Engineer: The target is Major allergen Pru ar 1, from Hibiscus syriacus: MILGAVTYEFEVTSPISPARLFKALVFEADKLFPKAAPHAIKSVELEGDGGPGPSSRSTLLKHKVEGQDQDNLSYSYRVIEGGSLGEKLEKISFENKLVAAAAGEGTLVKSLMKFFTVADSTFTEDEIKEQIKRMDGVYKAVESYLLANPHVCN

The starting nanobody, numbered sequentially, is: QVQLVESGGGSVQAGGSLRLSCAASGQTSSLNNLGWFRQAPGKEREGVAALNRASRKTYYADSVKGRFTVSLDNAKNTVYLQMNSLKPEDTALYYCAAARIAFGPGLDESDYDYWGQGTQVTVSA

Computed backbone of the complex, before any changes:
């Protein structure tokens, strides 16, 4: 039973343009994330895909994109497998918004992360930051892949 | 990777001013938080000032608010710390720091990925 949600905001930047990054993170995530970050991401389910339910506990992440607003460059997703899911956490979700960088072609990603704890569990700020750093590693891997492959998501 | 090189430290009498510089090189386009930290002899390193690159918001420790100003020159990839009305208690080794992830105001040293070597500021009575 969920006793409360812990919400944490963070921001990262990318040299990838907002439109290209949105396509990669939202519309092409199911193909791109496992390819770019195979050591962290097992699979991504897009909204409406339907897929097998959660598998046995794994250190690799499975994501599901749950909603998107291309006009405002915002989307949401949740982790459906991996991480601390099933131990201290019942649910982990993200609400992301992409904003054009003040100068140049890059993107600022504003993220709101929500951690829904299992009853009587404590999820510390250090554990939250570690989960955020893990996800940033995935974003960084996707960014590196896009930079190395100029045709992808263009 | 990112390298940070501080300069501008030195000795000054109380009431004086100094301007520290931190030149960033390497893959600097991904940096979002830029900060200044200091460590006085026998004390823990503490956050002094920070700047969020994208929003341009600045944050200061209470002890320096109104006296210090952090700023960024994007063209030179250089962050500055203007220190006015210096006091003997400002004497410390000052470090520049940078992070890809902005976890908030940026005054917590554990949130930073890259660090300079430090530049000494000495304020005499």
């Amino acid at each position: 039973m969920i006793l409360g949600a812990v919400t944490y905001e963070f921001e990262v930047t990318s040299p990838i343009s907002p439109a290209r990054l949105f396509k990669a993170l939202v519309f092409e995530a199911d193909k791109l994330f496992p390819k770019a970050a195979p050591h962290a991401i097992k699979s991504v389910e897009l909204e409406g895909d339907g897929g097998p339910g959660p598998s046995s506990r794994s250190t690799l992440l499975k994501h599901k994109v749950e909603g998107q607003d291309q006009d405002n460059l915002s989307y949401s997703y949740r982790v459906i497998e991996g991480g601390s899911l099933g131990e201290k956490l019942e649910k982990i979700s993200f609400e992301n918004k992409l904003v054009a960088a003040a100068a140049g072609e890059g993107t600022l990603v504003k993220s709101l992360m929500k951690f829904f704890t299992v009853a009587d569990s404590t999820f510390t700020e250090d554990e939250i930051k570690e989960q955020i750093k893990r996800m940033d590693g995935v974003y960084k891997a996707v960014e590196s892949y896009l930079l190395a492959n100029p045709h992808v998501c263009n | 990777q990112v390298q940070l090189v501080e300069s501008g430290g030195g000795s000054v009498q109380a009431g004086g001013s100094l301007r520290l510089s931190c030149a960033a090189s390497g893959q600097t386009s991904s940096l979002n938080n830029l900060g200044w930290f200091r460590q006085a002899p026998g004390k823990e390193r503490e956050g002094v000032a920070a700047l969020n690159r994208a929003s341009r918001k600045t944050y200061y420790a209470d002890s320096v608010k109104g006296r210090f100003t952090v700023s960024l020159d994007n063209a030179k990839n250089t962050v500055y710390l203007q220190m006015n009305s210096l006091k003997p208690e400002d004497t410390a080794l000052y470090y520049c720091a940078a992070a890809r992830i902005a976890f908030g105001p940026g005054l917590d040293e554990s949130d930073y990925d890259y660090w300079g070597q430090g530049t000494q500021v000495t304020v005499s009575a």

Analyst: All structures and effects on binding here are a model's informed guesses, not measurements.

Engineer: Is predicted binding better after I101K/A102K/D111Y, or not?

Analyst: Not. It's worse, with no reliable placement. In the binder's CDR3, I101 originally rests against target F10, V12, I132, K133 and D136, A102 hydrogen-bonds backbone to backbone with target E11, and D111 salt-bridges target K129. Charging a largely hydrophobic contact and removing that bridge could both hurt.

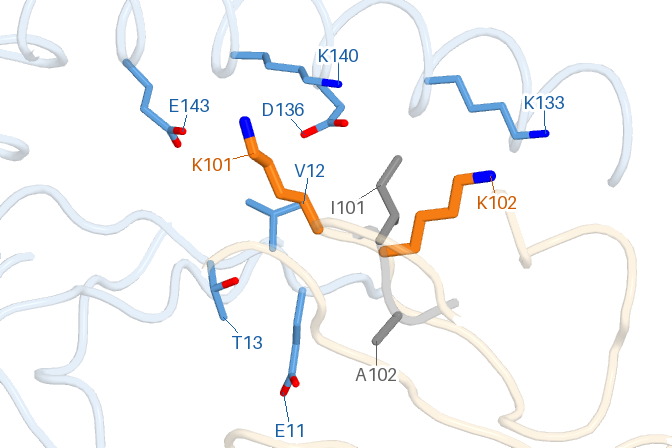
I101K/A102K overlaid on the earlier pose near target E11, V12 and D136, with old side chains gray, new ones orange and target residues blue. In every panel, a dashed line is a polar contact in that particular model; the description keeps to bonds found in a majority of the models.

Engineer: Which direction does predicted affinity move with N32Y/I101N/F103Y?

Analyst: Downward, and the pose is uncertain. In the incumbent, CDR1's N32 hydrogen-bonds to the target's E11 backbone, and F103 contacts target Y8, K129, I132 and K133. Polar asparagine may be a poor substitute for I101, but no substitution is isolated.

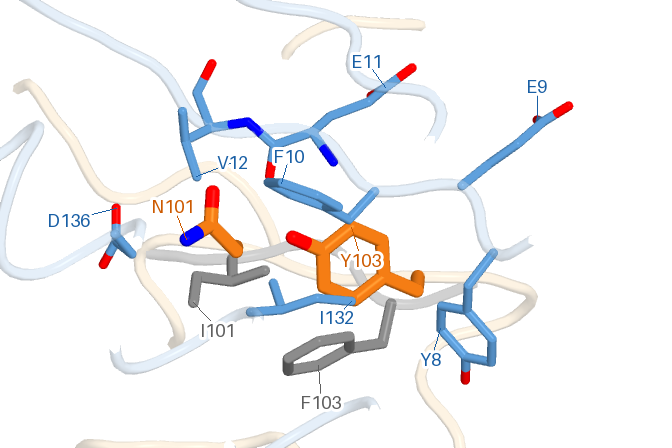
F103Y/I101N overlaid on the earlier pose near target Y8, F10 and I132.

Engineer: Is modelled binding impaired by N52R?

Analyst: Not at all; it's enhanced. This CDR2 position trades a hydrogen bond with target E11 for a salt bridge. The charge pairing apparently outweighs losing the backbone-mediated hydrogen bonds of binder S30, N32 and R100. This becomes the incumbent.

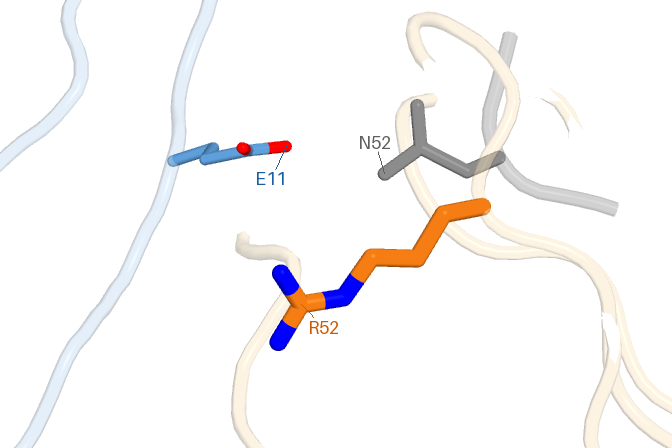
N52R beside target E11.

Engineer: Does N32T/R53S improve predicted binding?

Analyst: It does, and both carry forward. T32 keeps the hydrogen bond to target T13, adds one to its backbone, and nestles against E11 and V12. A short hydroxyl-bearing side chain seems to suit this strand. S53 only grazes target T13, though it may share the credit.

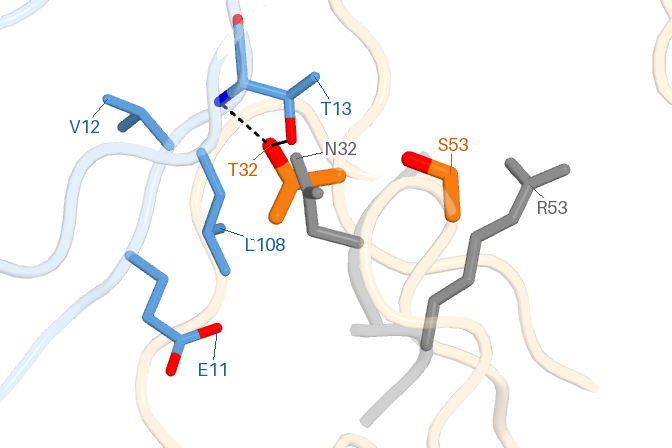
N32T/R53S with target E11, V12 and T13.

Engineer: Where does computed affinity go with I101T/D108E?

Analyst: Sharply downward. T101 still reaches target V12, I132 and D136 but loses F10 and K133. Binder 108 only brushes target K129 either way, so the likelier cause is a smaller, more polar residue underfilling the space between strand and helix.

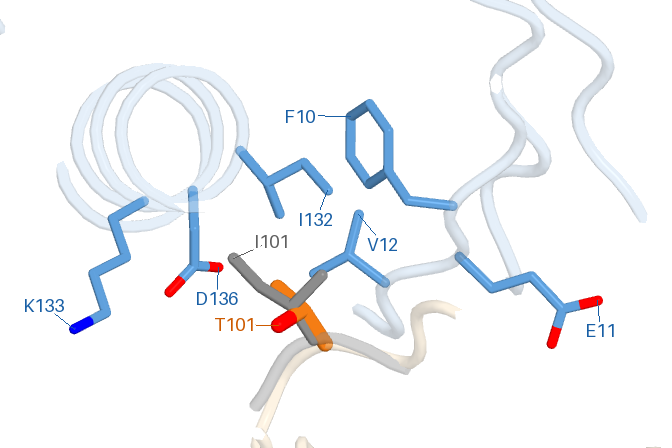
I101T among target F10, V12 and I132.

Engineer: Does A54F/S55V/I101R impair predicted binding?

Analyst: Yes, severely, leaving no dependable pose. The incumbent's A54 fits against target A101 and L108 and shares a backbone hydrogen bond with target A102. Phenylalanine may crowd that spot, while arginine brings charge to I101's hydrophobic site.

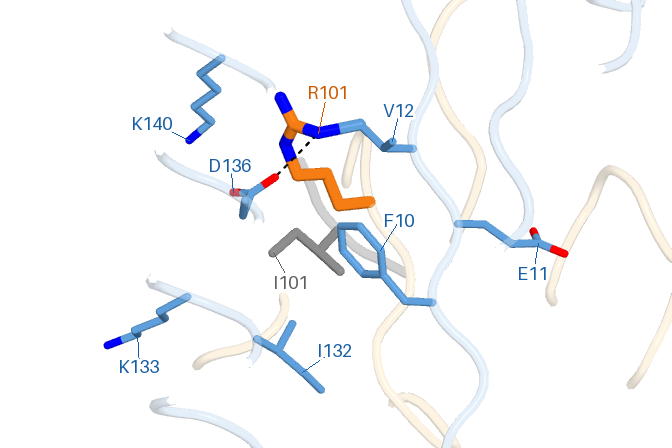
I101R near target F10, V12 and I132.

Engineer: Is binding expected to be better after S55G/S110Q?

Analyst: No, worse. Neither serine has a lasting target contact; G55 merely skims target A102, and Q110 stays clear. Binder R100 loses its salt bridge to target E143, but the contacts offer no clear explanation.

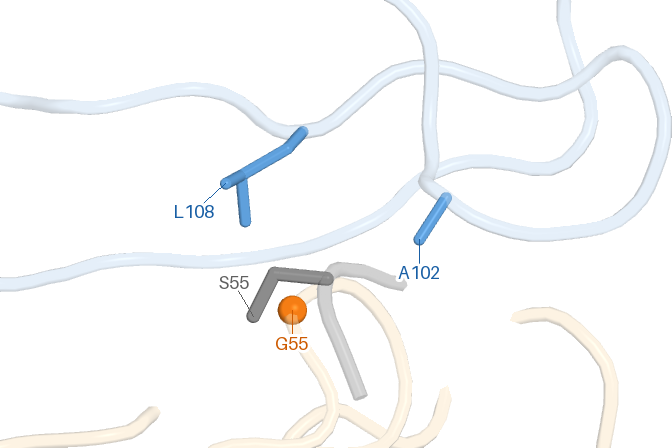
S55G near target A102 and L108.

Engineer: Which way does predicted affinity move with T32S/D111G?

Analyst: Far downward, with no trustworthy placement. Serine keeps T32's hydroxyl but lacks the methyl that probably helps it fit against target E11 and V12. Glycine cannot replace D111's salt bridge to target K129. Either loss could matter.

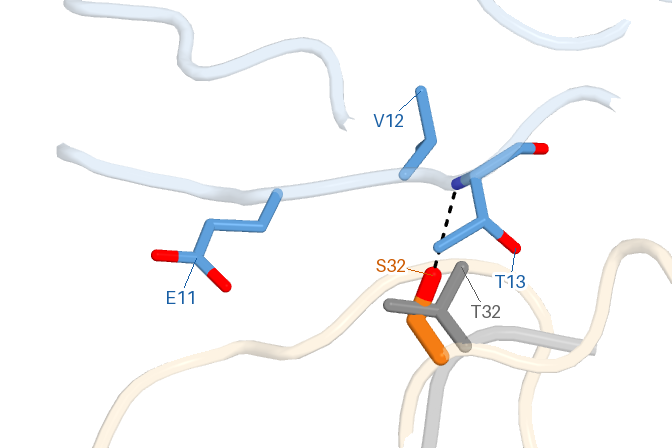
T32S beside target E11, V12 and T13.

Engineer: Is modelled binding impaired by R52K/S55F/F103L?

Analyst: Yes, heavily, and the pose is unresolved. Lysine retains R52's charge but has less reach toward target E11, leucine removes the ring beside target Y8, and F55 adds bulk to CDR2. Their effects can't be separated.

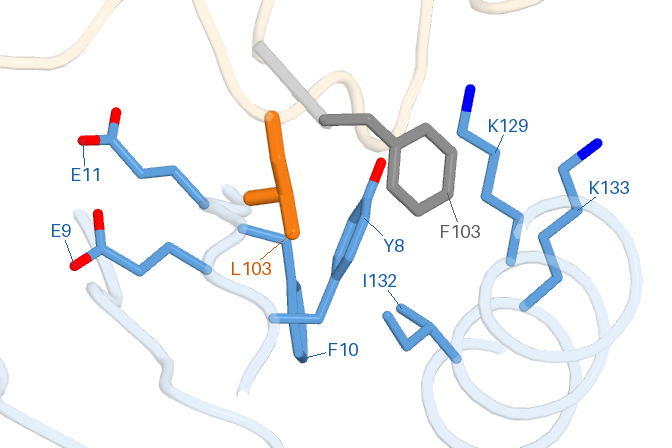
F103L overlaid on the earlier pose near target Y8, K129 and I132.

Engineer: Is predicted binding better after S30D/S53I/R56N?

Analyst: No, it's worse. Binder 30 swaps a hydrogen bond with target E143 for a salt bridge with K140, but its negative charge now lies near E143. Binder R100 also loses its E143 bridge, and positions 53 and 56 lose faint contacts. Repulsion may offset the new pairing.

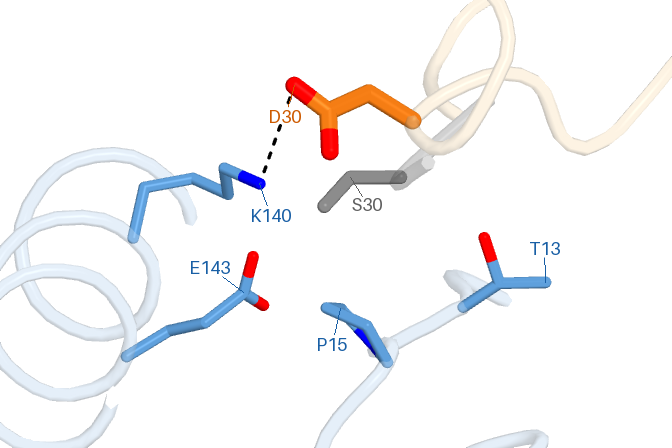
S30D near target K140 and E143.

Engineer: How does computed affinity shift with S30A/A54P/I101R?

Analyst: Steeply downward, without a credible pose. Alanine lacks S30's hydroxyl for target E143, proline could disrupt A54's backbone bond to target A102, and arginine again replaces the hydrophobic I101.

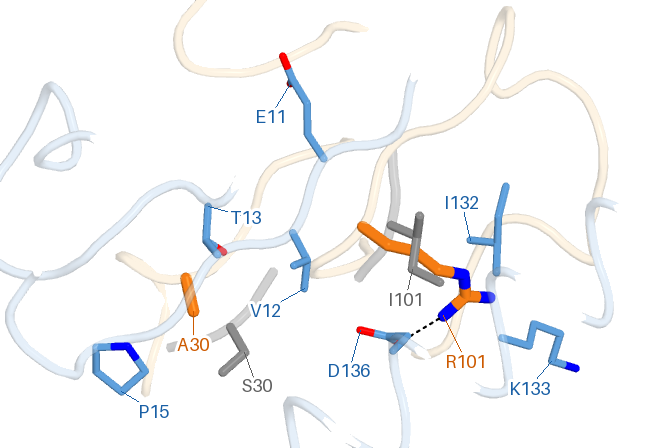
I101R/S30A with target V12, P15 and I132.

Engineer: Does R100M/A102L harm predicted binding?

Analyst: Yes, greatly; the placement is unreliable. Methionine cannot make R100's salt bridges to target D136 and E143. Leucine may also be too bulky where binder A102 pairs with the backbone of target E11.

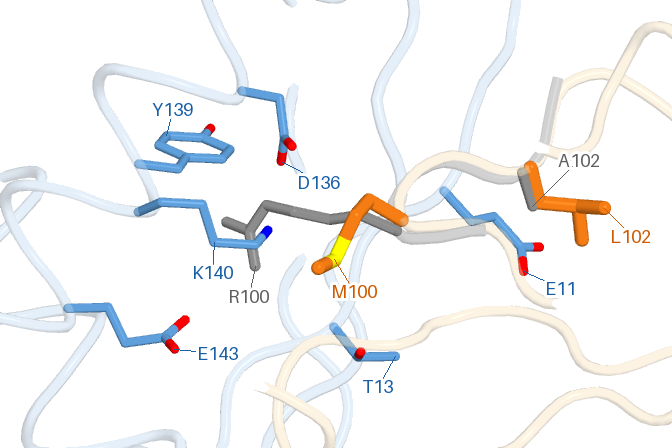
R100M/A102L near target E11, D136 and E143.

Engineer: Is modelled binding better after S55T/E109P, or not?

Analyst: Better, yes, and this is the new incumbent. T55 gains a contact with target L108, plausibly through its added methyl, while binder A54 loses its own. Binder F103 now reaches target F10. Position 109 stays off the target, though proline might stiffen CDR3.

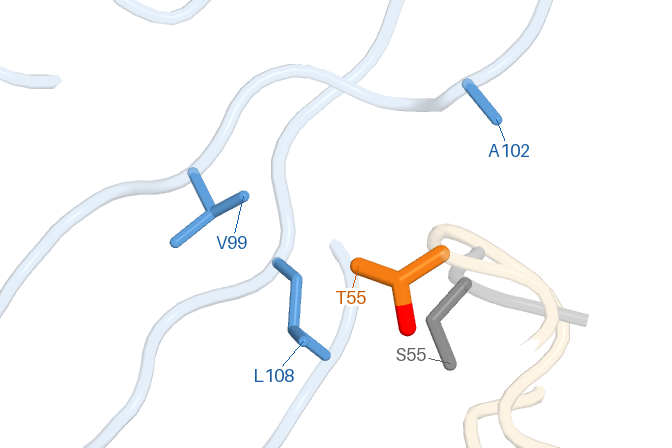
S55T near target V99, A102 and L108.

Engineer: Which direction does predicted affinity take with R100Y?

Analyst: Downward, by a lot, with no settled pose. R100 hydrogen-bonds to the target's T13 backbone and salt-bridges D136, although it lies close to the like-charged K140. A rigid aromatic ring probably fits this polar spot badly.

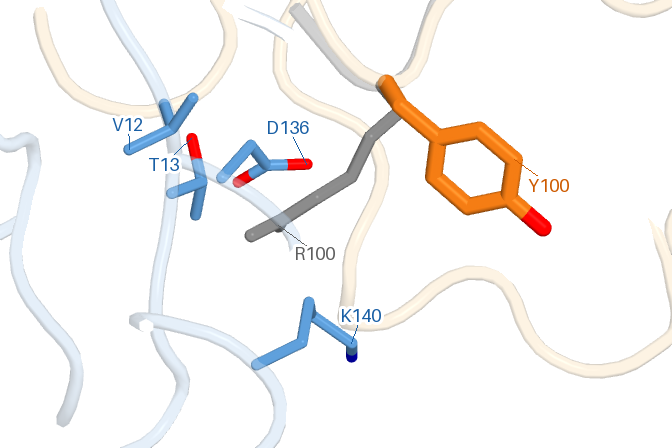
R100Y overlaid on the earlier pose near target T13, D136 and K140.

Engineer: Is computed binding impaired by R56G/R100Q/F103Y?

Analyst: Not at all; it's enhanced, and all three carry forward. Q100 touches the target only lightly, giving up arginine's bonds but perhaps relieving repulsion from K140. Y103 keeps phenylalanine's contacts with target Y8, F10, K129 and I132, and G56 sheds marginal ones. The source of the gain is unclear.

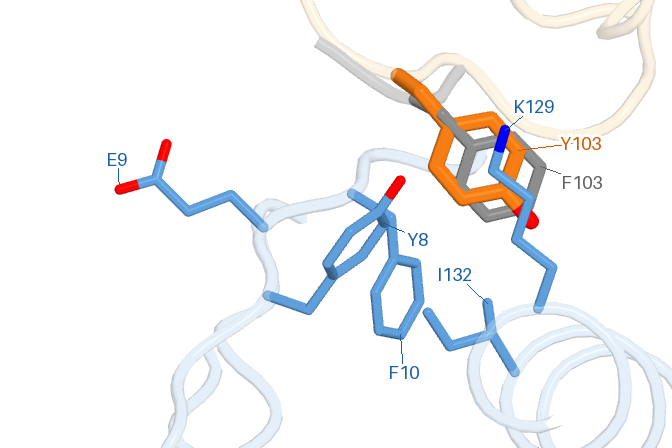
F103Y with target Y8, F10, K129 and I132.

Engineer: Does T32N/Y103F give better predicted binding?

Analyst: No, much worse. N32 bonds to the target's E11 backbone, giving up threonine's hydrogen bonds to T13 and its contact with V12. F103 keeps the ring's contacts and adds target K133. That points toward position 32, though tyrosine's hydroxyl may count too.

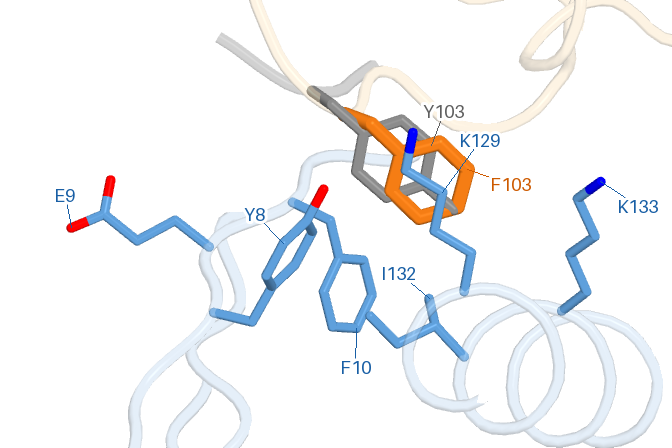
Y103F with target Y8, F10, I132 and K133.

Engineer: Where does modelled affinity move with S53R/Q100R?

Analyst: Downward. R100 regains its bonds to target D136 and the T13 backbone, while position 53 just grazes T13 either way. The contacts don't explain the decline, but restoring a salt bridge evidently guarantees nothing.

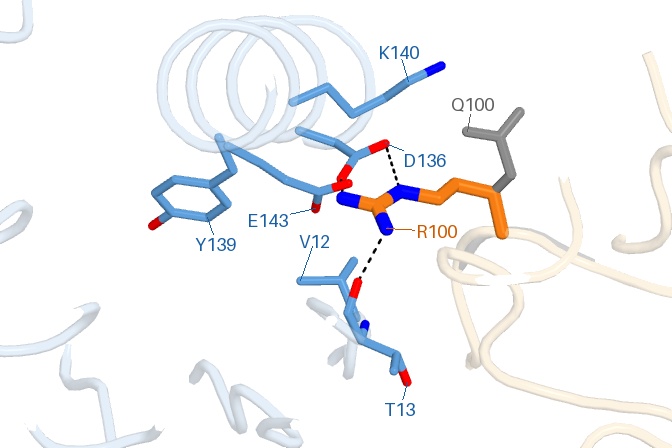
Q100R near target T13, D136 and K140.

Engineer: Is predicted binding impaired by T32M/Y103R?

Analyst: Yes, badly, and no convincing pose emerges. Methionine lacks T32's hydroxyl for target T13, and arginine replaces the ring against target Y8 and F10 with a positive charge near K129. Both are plausible causes.

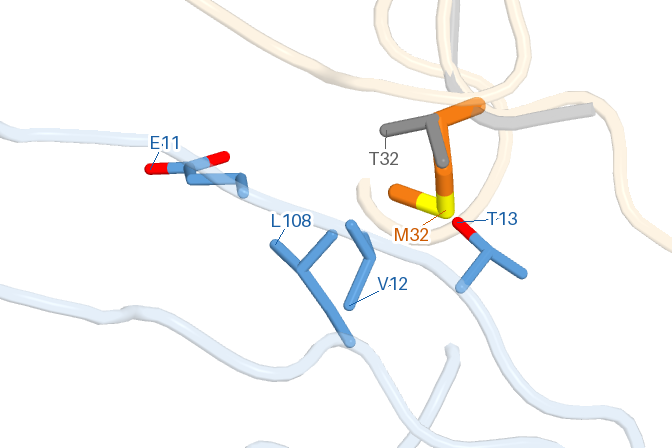
T32M overlaid on the earlier pose near target E11, V12 and T13.

Engineer: Which design is best overall?

Analyst: The one carrying N32T/N52R/R53S/S55T/R56G/R100Q/F103Y/E109P. It is predicted to bind far better than the start, with a confidently modelled interface: QVQLVESGGGSVQAGGSLRLSCAASGQTSSLTNLGWFRQAPGKEREGVAALRSATGKTYYADSVKGRFTVSLDNAKNTVYLQMNSLKPEDTALYYCAAAQIAYGPGLDPSDYDYWGQGTQVTVSA

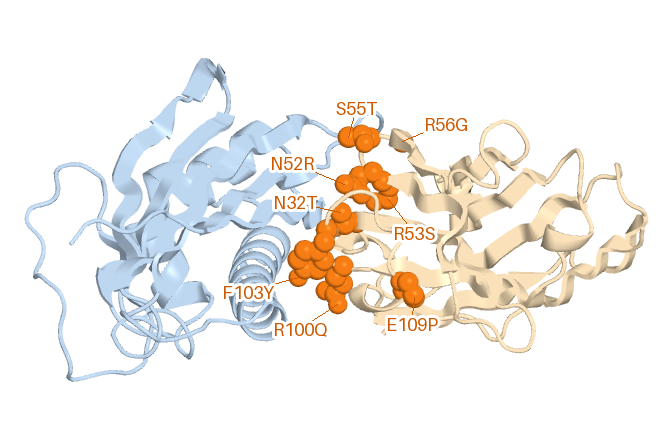
The final complex, with the target pale blue, the binder pale orange and side chains that differ from the start as orange spheres.

Engineer: What does this target want from a binder?

Analyst: The predictions favor hydrophobic cover across its strand and helix: isoleucine at binder 101 against target F10, V12 and I132, and an aromatic ring at 103 beside target Y8. Along the strand, they favor threonine at binder 32 for target T13, arginine at 52 for target E11, and alanine at 102 for backbone pairing. At the edges, small binder residues A54 and T55 meet target L108, and binder D111 pairs with target K129. Glutamine serves at binder 100 without a salt bridge.

They disfavor tyrosine at 100 and, on evidence from combined substitutions, polar or charged residues at 101, bulk at 54 or 102, replacing T32 or D111, and losing the ring at 103.